Researcher: The target is a penicillinase repressor from Lachnospiraceae, possibly just one domain of it: MKELHELTKSELEIMKILWQADHDLLLSEILPLIEQKFNKSWKRQTVSTFLSHLIEKGVATSYRKGRYFYYRAIVTEDSYKLNEINNTVNFWCNGSVKNLISALCDQEKLSISQTEKIERILDELDN

The starting design is a 63-residue minibinder: DPDRELRAFLRLFSELAEIAAKRYARYVEKAESSGFSPERVERAKEKKEFAKDMLERFEILLN

Predicted complex (target, then binder):
């Protein structure tokens, strides 16, 4: 199973448009949807470049039908959400978010078991 | 229902990221005002930006 490549924020916004669509999209359809949902007025070439990167990263694909290129996601939104959760858990457990976890030491909104886990990680971060 | 569990975890981590972003912002201000080393201040700023980036990503995925 291939691990999903890390997406930039802008790339994720485009993927959200592809996931929410009920059909494969033309580039000309993606532009106004991005503006509507994310208030971004990106130029056509900018979005085309982002789509290129998404295809290289293996999360989207394109095909030609007639004279037009169509784009769609090839990983599901749910599989991407699961990947993000796993990355977040690994990140917090492997220490690169030590100050992030330190900021959570108040723990007012967490369950007892979540609190214990966070406290243990926070103790590691203070070293 | 797996979709509900996945959304619940995303909301949990979004809440954690929001709390962290606010707390790192306060820590950066304290570090700057207390004369912490430039390296310590810069590291704190990086963690603040990381938390804000995570919050934005989770909000995109939730909506």
């Amino acid at each position: 199973m291939k691990e999903l490549h890390e997406l930039t924020k802008s790339e994720l916004e485009i993927m959200k448009i592809l996931w929410q669509a009920d059909h494969d999209l033309l580039l000309s359809e993606i532009l106004p949807l991005i503006e509507q949902k994310f208030n971004k007025s990106w130029k056509r070439q900018t979005v085309s470049t982002f789509l290129s990167h998404l295809i290289e990263k293996g999360v989207a694909t394109s095909y030609r039908k007639g004279r037009y290129f169509y784009y769609r996601a090839i990983v599901t939104e749910d599989s991407y959400k699961l990947n993000e959760i796993n990355n977040t858990v690994n990140f917090w457990c492997n220490g690169s978010v030590k100050n992030l976890i330190s900021a959570l030491c108040d723990q007012e909104k967490l369950s007892i078991s979540q609190t214990e886990k966070i406290e243990r990680i926070l103790d590691e971060l203070d070293n | 229902d797996p979709d509900r569990e996945l959304r619940a975890f995303l909301r949990l981590f979004s809440e954690l990221a929001e709390i962290a972003a606010k707390r790192y912002a306060r820590y950066v201000e304290k570090a700057e005002s207390s004369g912490f080393s430039p390296e310590r201040v810069e590291r704190a700023k990086e963690k603040k930006e990381f938390a804000k980036d995570m919050l934005e990503r989770f909000e995109i995925l939730l909506n």

Where does it sit?

Modeller: Binder helix 1 lies along a largely hydrophobic stretch that includes target Leu82, Ile85, Val89 and Leu104. Helix 2 meets target Thr88 and Trp92, and its Ile60 and Leu61 settle around target Leu12 and Lys16. Every structure and outcome here is computed, not measured.

Researcher: What does F13L+E15Y do to the binder?

Modeller: It is predicted to be tolerated, and the parent, the best design so far, stays. Leu13 keeps target Ile85 but loses Val89. Tyr15 reaches target Gln114, Lys117 and Ile118, where glutamate had no stable contact, so the effects may cancel.

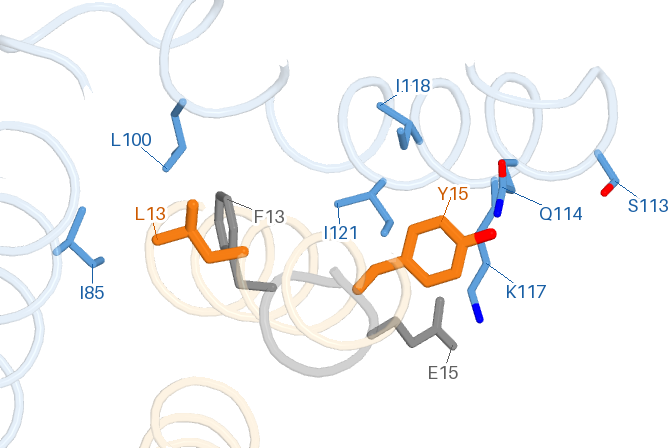
F13L+E15Y near target Ile85, Gln114, Lys117 and Ile118, with old side chains gray, new ones orange and target residues blue. In every panel, a dashed line is a polar contact in that particular model; the discussion ignores those that don't recur across predictions.

Researcher: And L16I+M54Y+R57Q?

Modeller: A predicted loss. In the parent, Leu16 touches target Leu104, Met54 meets target Thr88 and Trp92, and Arg57 hydrogen-bonds to the target Leu7 backbone. The candidate has no reliable pose, so the cause is unclear.

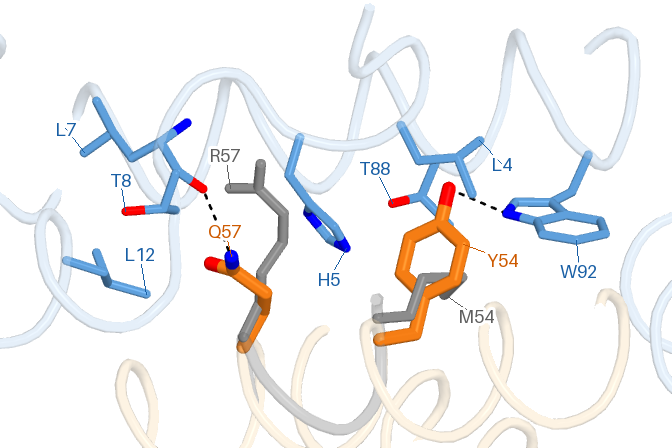
M54Y+R57Q near target Leu7, Leu12, Thr88 and Trp92.

Researcher: How does F13L+M54T fare?

Modeller: It ranks level and is not kept. The shorter Thr54 leaves target Trp92 and only grazes Thr88, but binder Lys47 and Phe50 pick up those residues, perhaps compensating. Leu13 covers target Ile85, Thr88 and Val89.

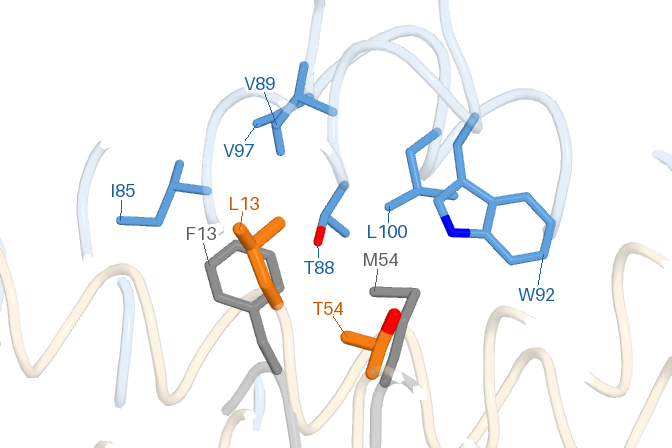
F13L+M54T near target Ile85, Thr88, Val89 and Trp92.

Researcher: What about E15Y+R23I+F58Y?

Modeller: Predicted binding is essentially unchanged, so the parent stays. Tyr15 meets target Ile118, Ile23 rests against target Leu104, Gln107 and Glu108, and Tyr58 hydrogen-bonds to target Thr88 and the Glu84 backbone. The contacts don't explain why these additions bring no gain.

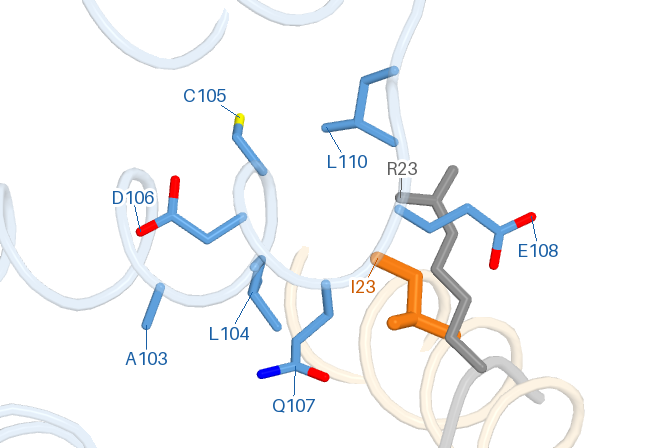
R23I near target Leu104, Gln107 and Glu108.

Researcher: I19P+R23L?

Modeller: Predicted affinity decreases, and the placement is uncertain. Neither original residue made much target contact. Proline lacks a backbone amide hydrogen and may disrupt helix 1, though its effect isn't isolated.

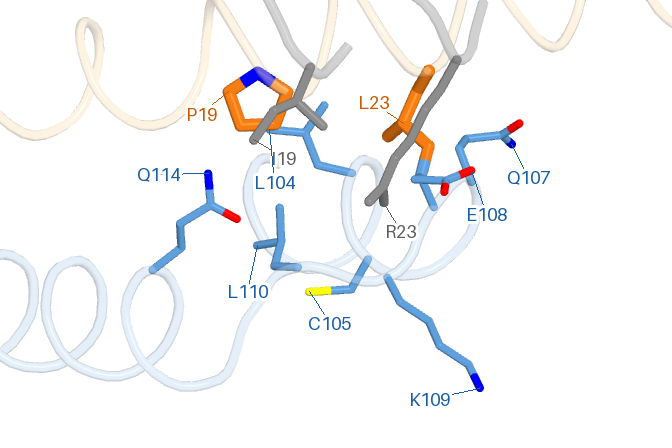
I19P+R23L near target Leu104, Glu108 and Gln114.

Researcher: What happens with R23Y+Y24H?

Modeller: It is predicted to be neutral and is set aside. Both positions go from brushing the target to having no lasting contact, so there was probably little to lose.

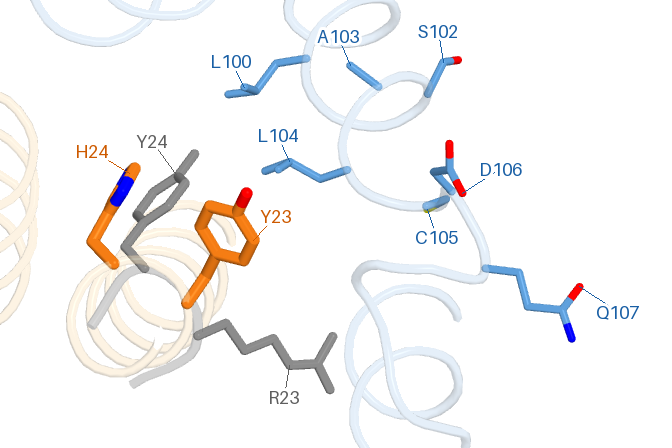
R23Y+Y24H near target Ala103, Leu104 and Gln107.

Researcher: And L12I+K47Q?

Modeller: It ranks alongside the parent, which stays. Neither original side chain steadily touches the target, but the candidate lacks a dependable pose, making this weak evidence of tolerance.

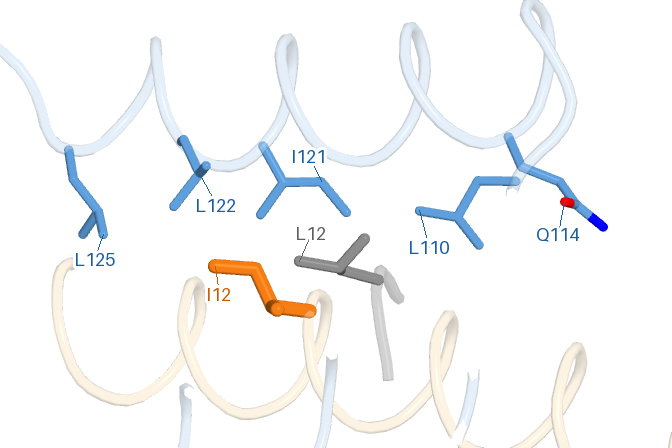
L12I near target Ile121, Leu122 and Leu125.

Researcher: How about F9W+E15Y?

Modeller: A predicted gain, making this the new parent. The larger Trp9 ring keeps target Ile85 and adds Val97 and Leu125, while Tyr15 again lies against target Gln114, Lys117 and Ile118. Broader hydrophobic coverage plausibly helps. The earlier neutral E15Y candidates point toward Trp9, but neither mutation appears alone.

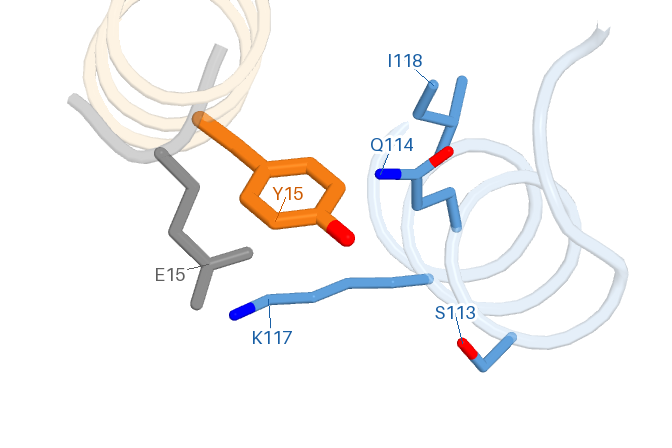
E15Y near target Gln114, Lys117 and Ile118.

Researcher: What does L12I+I60W do?

Modeller: Predicted binding is weaker, with no trustworthy pose. In the parent, binder Leu12 now touches target Ile121, and Ile60 fits among target Lys9, Leu12, Glu13, Lys16 and Phe38. Tryptophan may be too bulky there, although L12I could contribute.

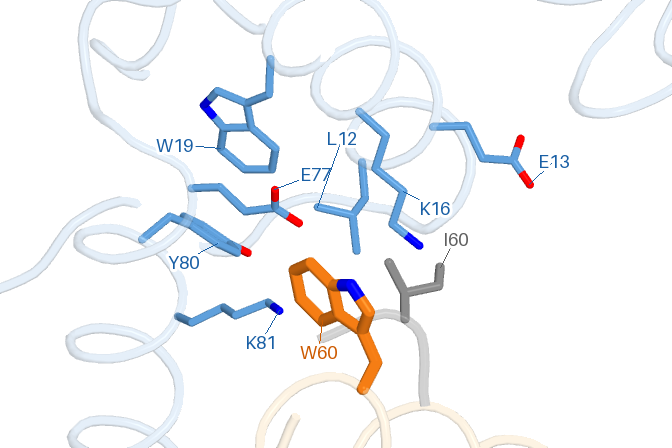
I60W near target Leu12, Glu13 and Lys16.

Researcher: And I60M+L61M?

Modeller: It ranks worse and cannot be placed reliably. Besides Ile60, it replaces Leu61, which nestles against target Leu12, Tyr80, Lys81 and Glu84. Flexible methionines may fit this patch less well than the branched originals.

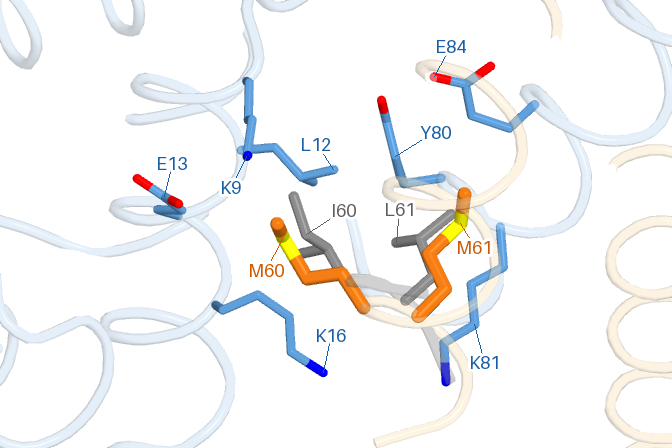
I60M+L61M near target Leu12, Lys16, Tyr80 and Glu84.

Researcher: What about R11E+F13L?

Modeller: Predicted affinity increases, and both mutations carry forward. The contacts don't readily explain it: position 11 trades a salt bridge with target Glu124 for a like-charge pairing, and Leu13 keeps target Ile85, Thr88 and Val89 but loses Val97 and Leu100. Binder Leu16 gains target Ile101, so the helix may settle differently.

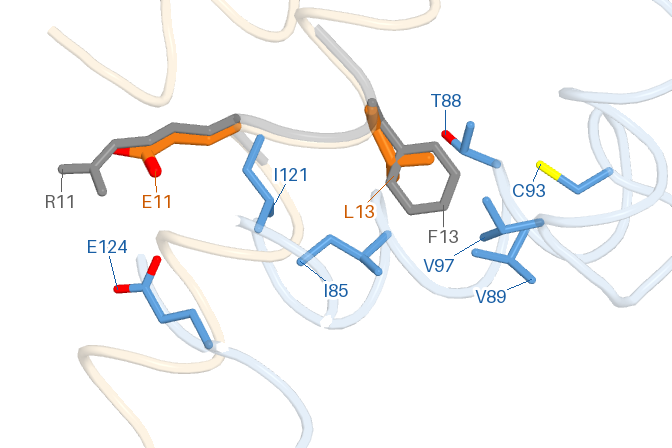
R11E+F13L near target Ile85, Val89 and Glu124.

Researcher: L16I+I60A+L61A?

Modeller: A large predicted loss, without a credible pose. The parent's Leu16 sits among target Leu100, Ile101, Leu104 and Ile118. Changing its shape while cutting Ile60 and Leu61 back to methyl groups probably weakens packing on both helices.

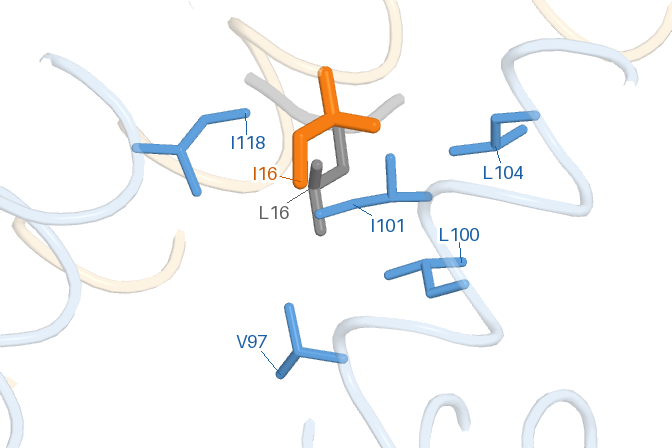
L16I near target Leu100, Ile101, Leu104 and Ile118.

Researcher: How does L55A+N63Q do?

Modeller: It is predicted to be advantageous and becomes the parent. Position 55 has no stable target contact either way, and Gln63 gives up the backbone hydrogen bonds to target Gln20 and Lys37. Binder Ile60 regains target Lys9 but loses Lys16. None of this clearly accounts for the gain.

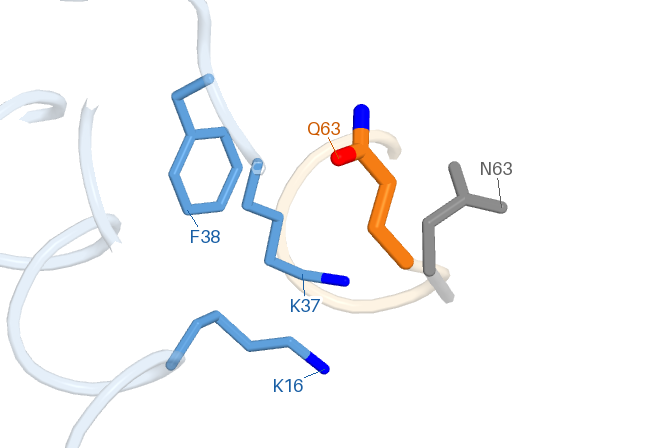
N63Q near target Lys16, Lys37 and Phe38.

Researcher: And R23H+L61I?

Modeller: Predicted binding is far weaker. In this parent, Arg23 forms a salt bridge with target Glu108 and hydrogen-bonds to the backbones of target Leu104, Glu108 and Lys109. The shorter histidine only skims Lys109. Ile61 keeps leucine's contacts, which suggests position 23 matters more, though altered branching at 61 could also cost.

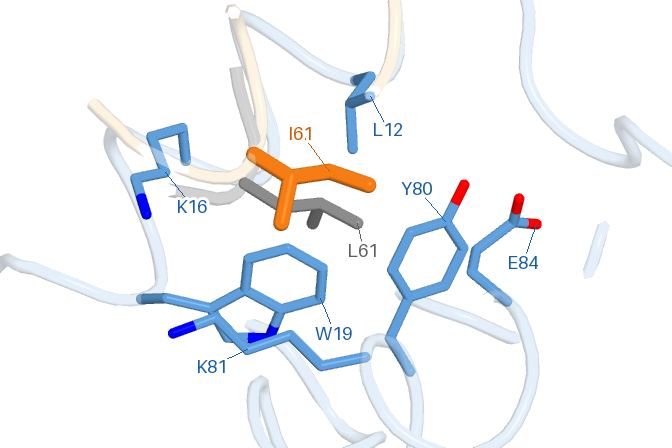
L61I near target Leu12, Tyr80, Lys81 and Glu84.

Researcher: What comes of E5F+E11D?

Modeller: It is predicted to be damaging. Phe5 gains fuller contact with target Leu125, and Asp11 no longer sits near target Glu124, both seemingly helpful. Binder Arg57 loses target Leu12, but the cause remains uncertain.

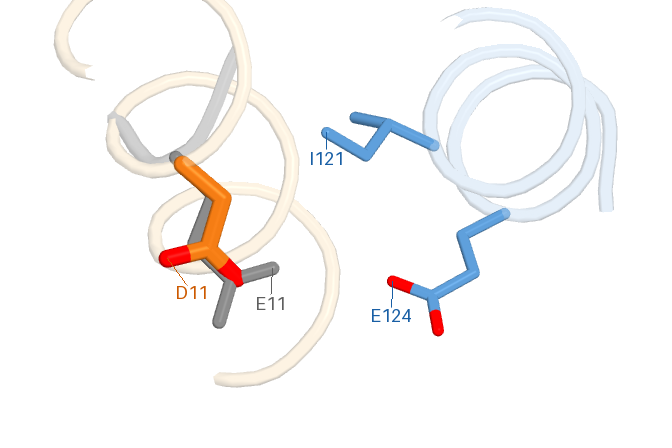
E11D near target Ile121 and Glu124.

Researcher: D3E+A8L+R23I?

Modeller: It ranks better and takes over as parent. Leu8 extends alanine's contact with target Leu125 to Ile121 and Glu124, and binder Arg4 gains a salt bridge to that glutamate. Ile23 exchanges arginine's polar bonds for packing against target Leu104, Gln107 and Glu108, while Glu3 remains near the like-charged target Asp78. Added nonpolar contact may drive the gain, but no mutation is isolated.

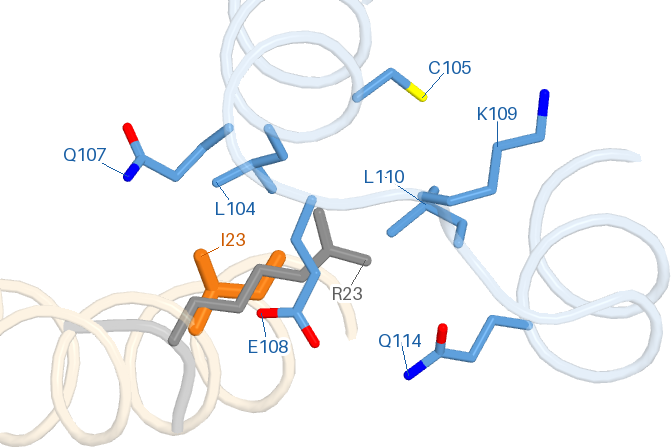
R23I near target Leu104, Gln107, Glu108 and Lys109.

Researcher: And A20L+S34E+F50A?

Modeller: Predicted affinity decreases. Leu20 loses target Leu104 and Ala50 loses target Leu4, though both still touch target Trp92. Position 34 stays off the interface. Leucine may crowd a spot suited to alanine, or the missing ring at 50 may matter.

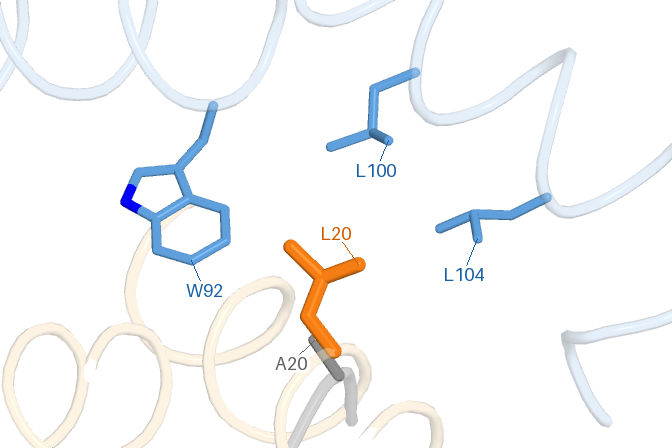
A20L near target Trp92, Leu100 and Leu104.

Researcher: Which design is best overall?

Modeller: The one carrying D3E+A8L+F9W+R11E+F13L+E15Y+R23I+L55A+N63Q, which ranks far better than the start and has a confidently predicted interface: DPERELRLWLELLSYLAEIAAKIYARYVEKAESSGFSPERVERAKEKKEFAKDMAERFEILLQ

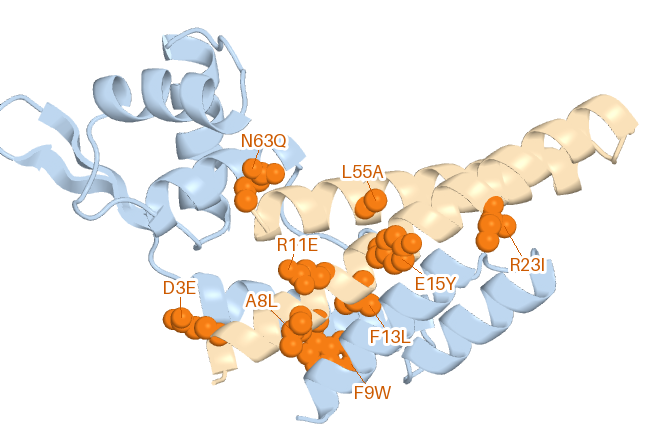
The final complex, with the target pale blue, the binder pale orange and side chains that differ from the start as orange spheres.

Researcher: What does this target want from a binder?

Modeller: The predictions favor a long hydrophobic face on helix 1. Leu8 and a large aromatic at 9 cover the area around target Leu125, leucines at 10 and 13 meet target Ile85, and Tyr15 and Leu16 reach target Ile118. A small Ala20 lies against target Trp92 and Leu104. Position 23 accommodates isoleucine's packing or arginine's polar bonds near target Glu108.

On helix 2, they favor keeping the branched Ile60 and Leu61 around target Leu12, with Arg57 bonding to the target backbone and Asp53 and Glu56 pairing with target Lys9. Every candidate altering 60 or 61 ranks worse. Proline within helix 1, isoleucine at 16, leucine at 20 and histidine at 23 also look best avoided, though each appears only alongside other mutations.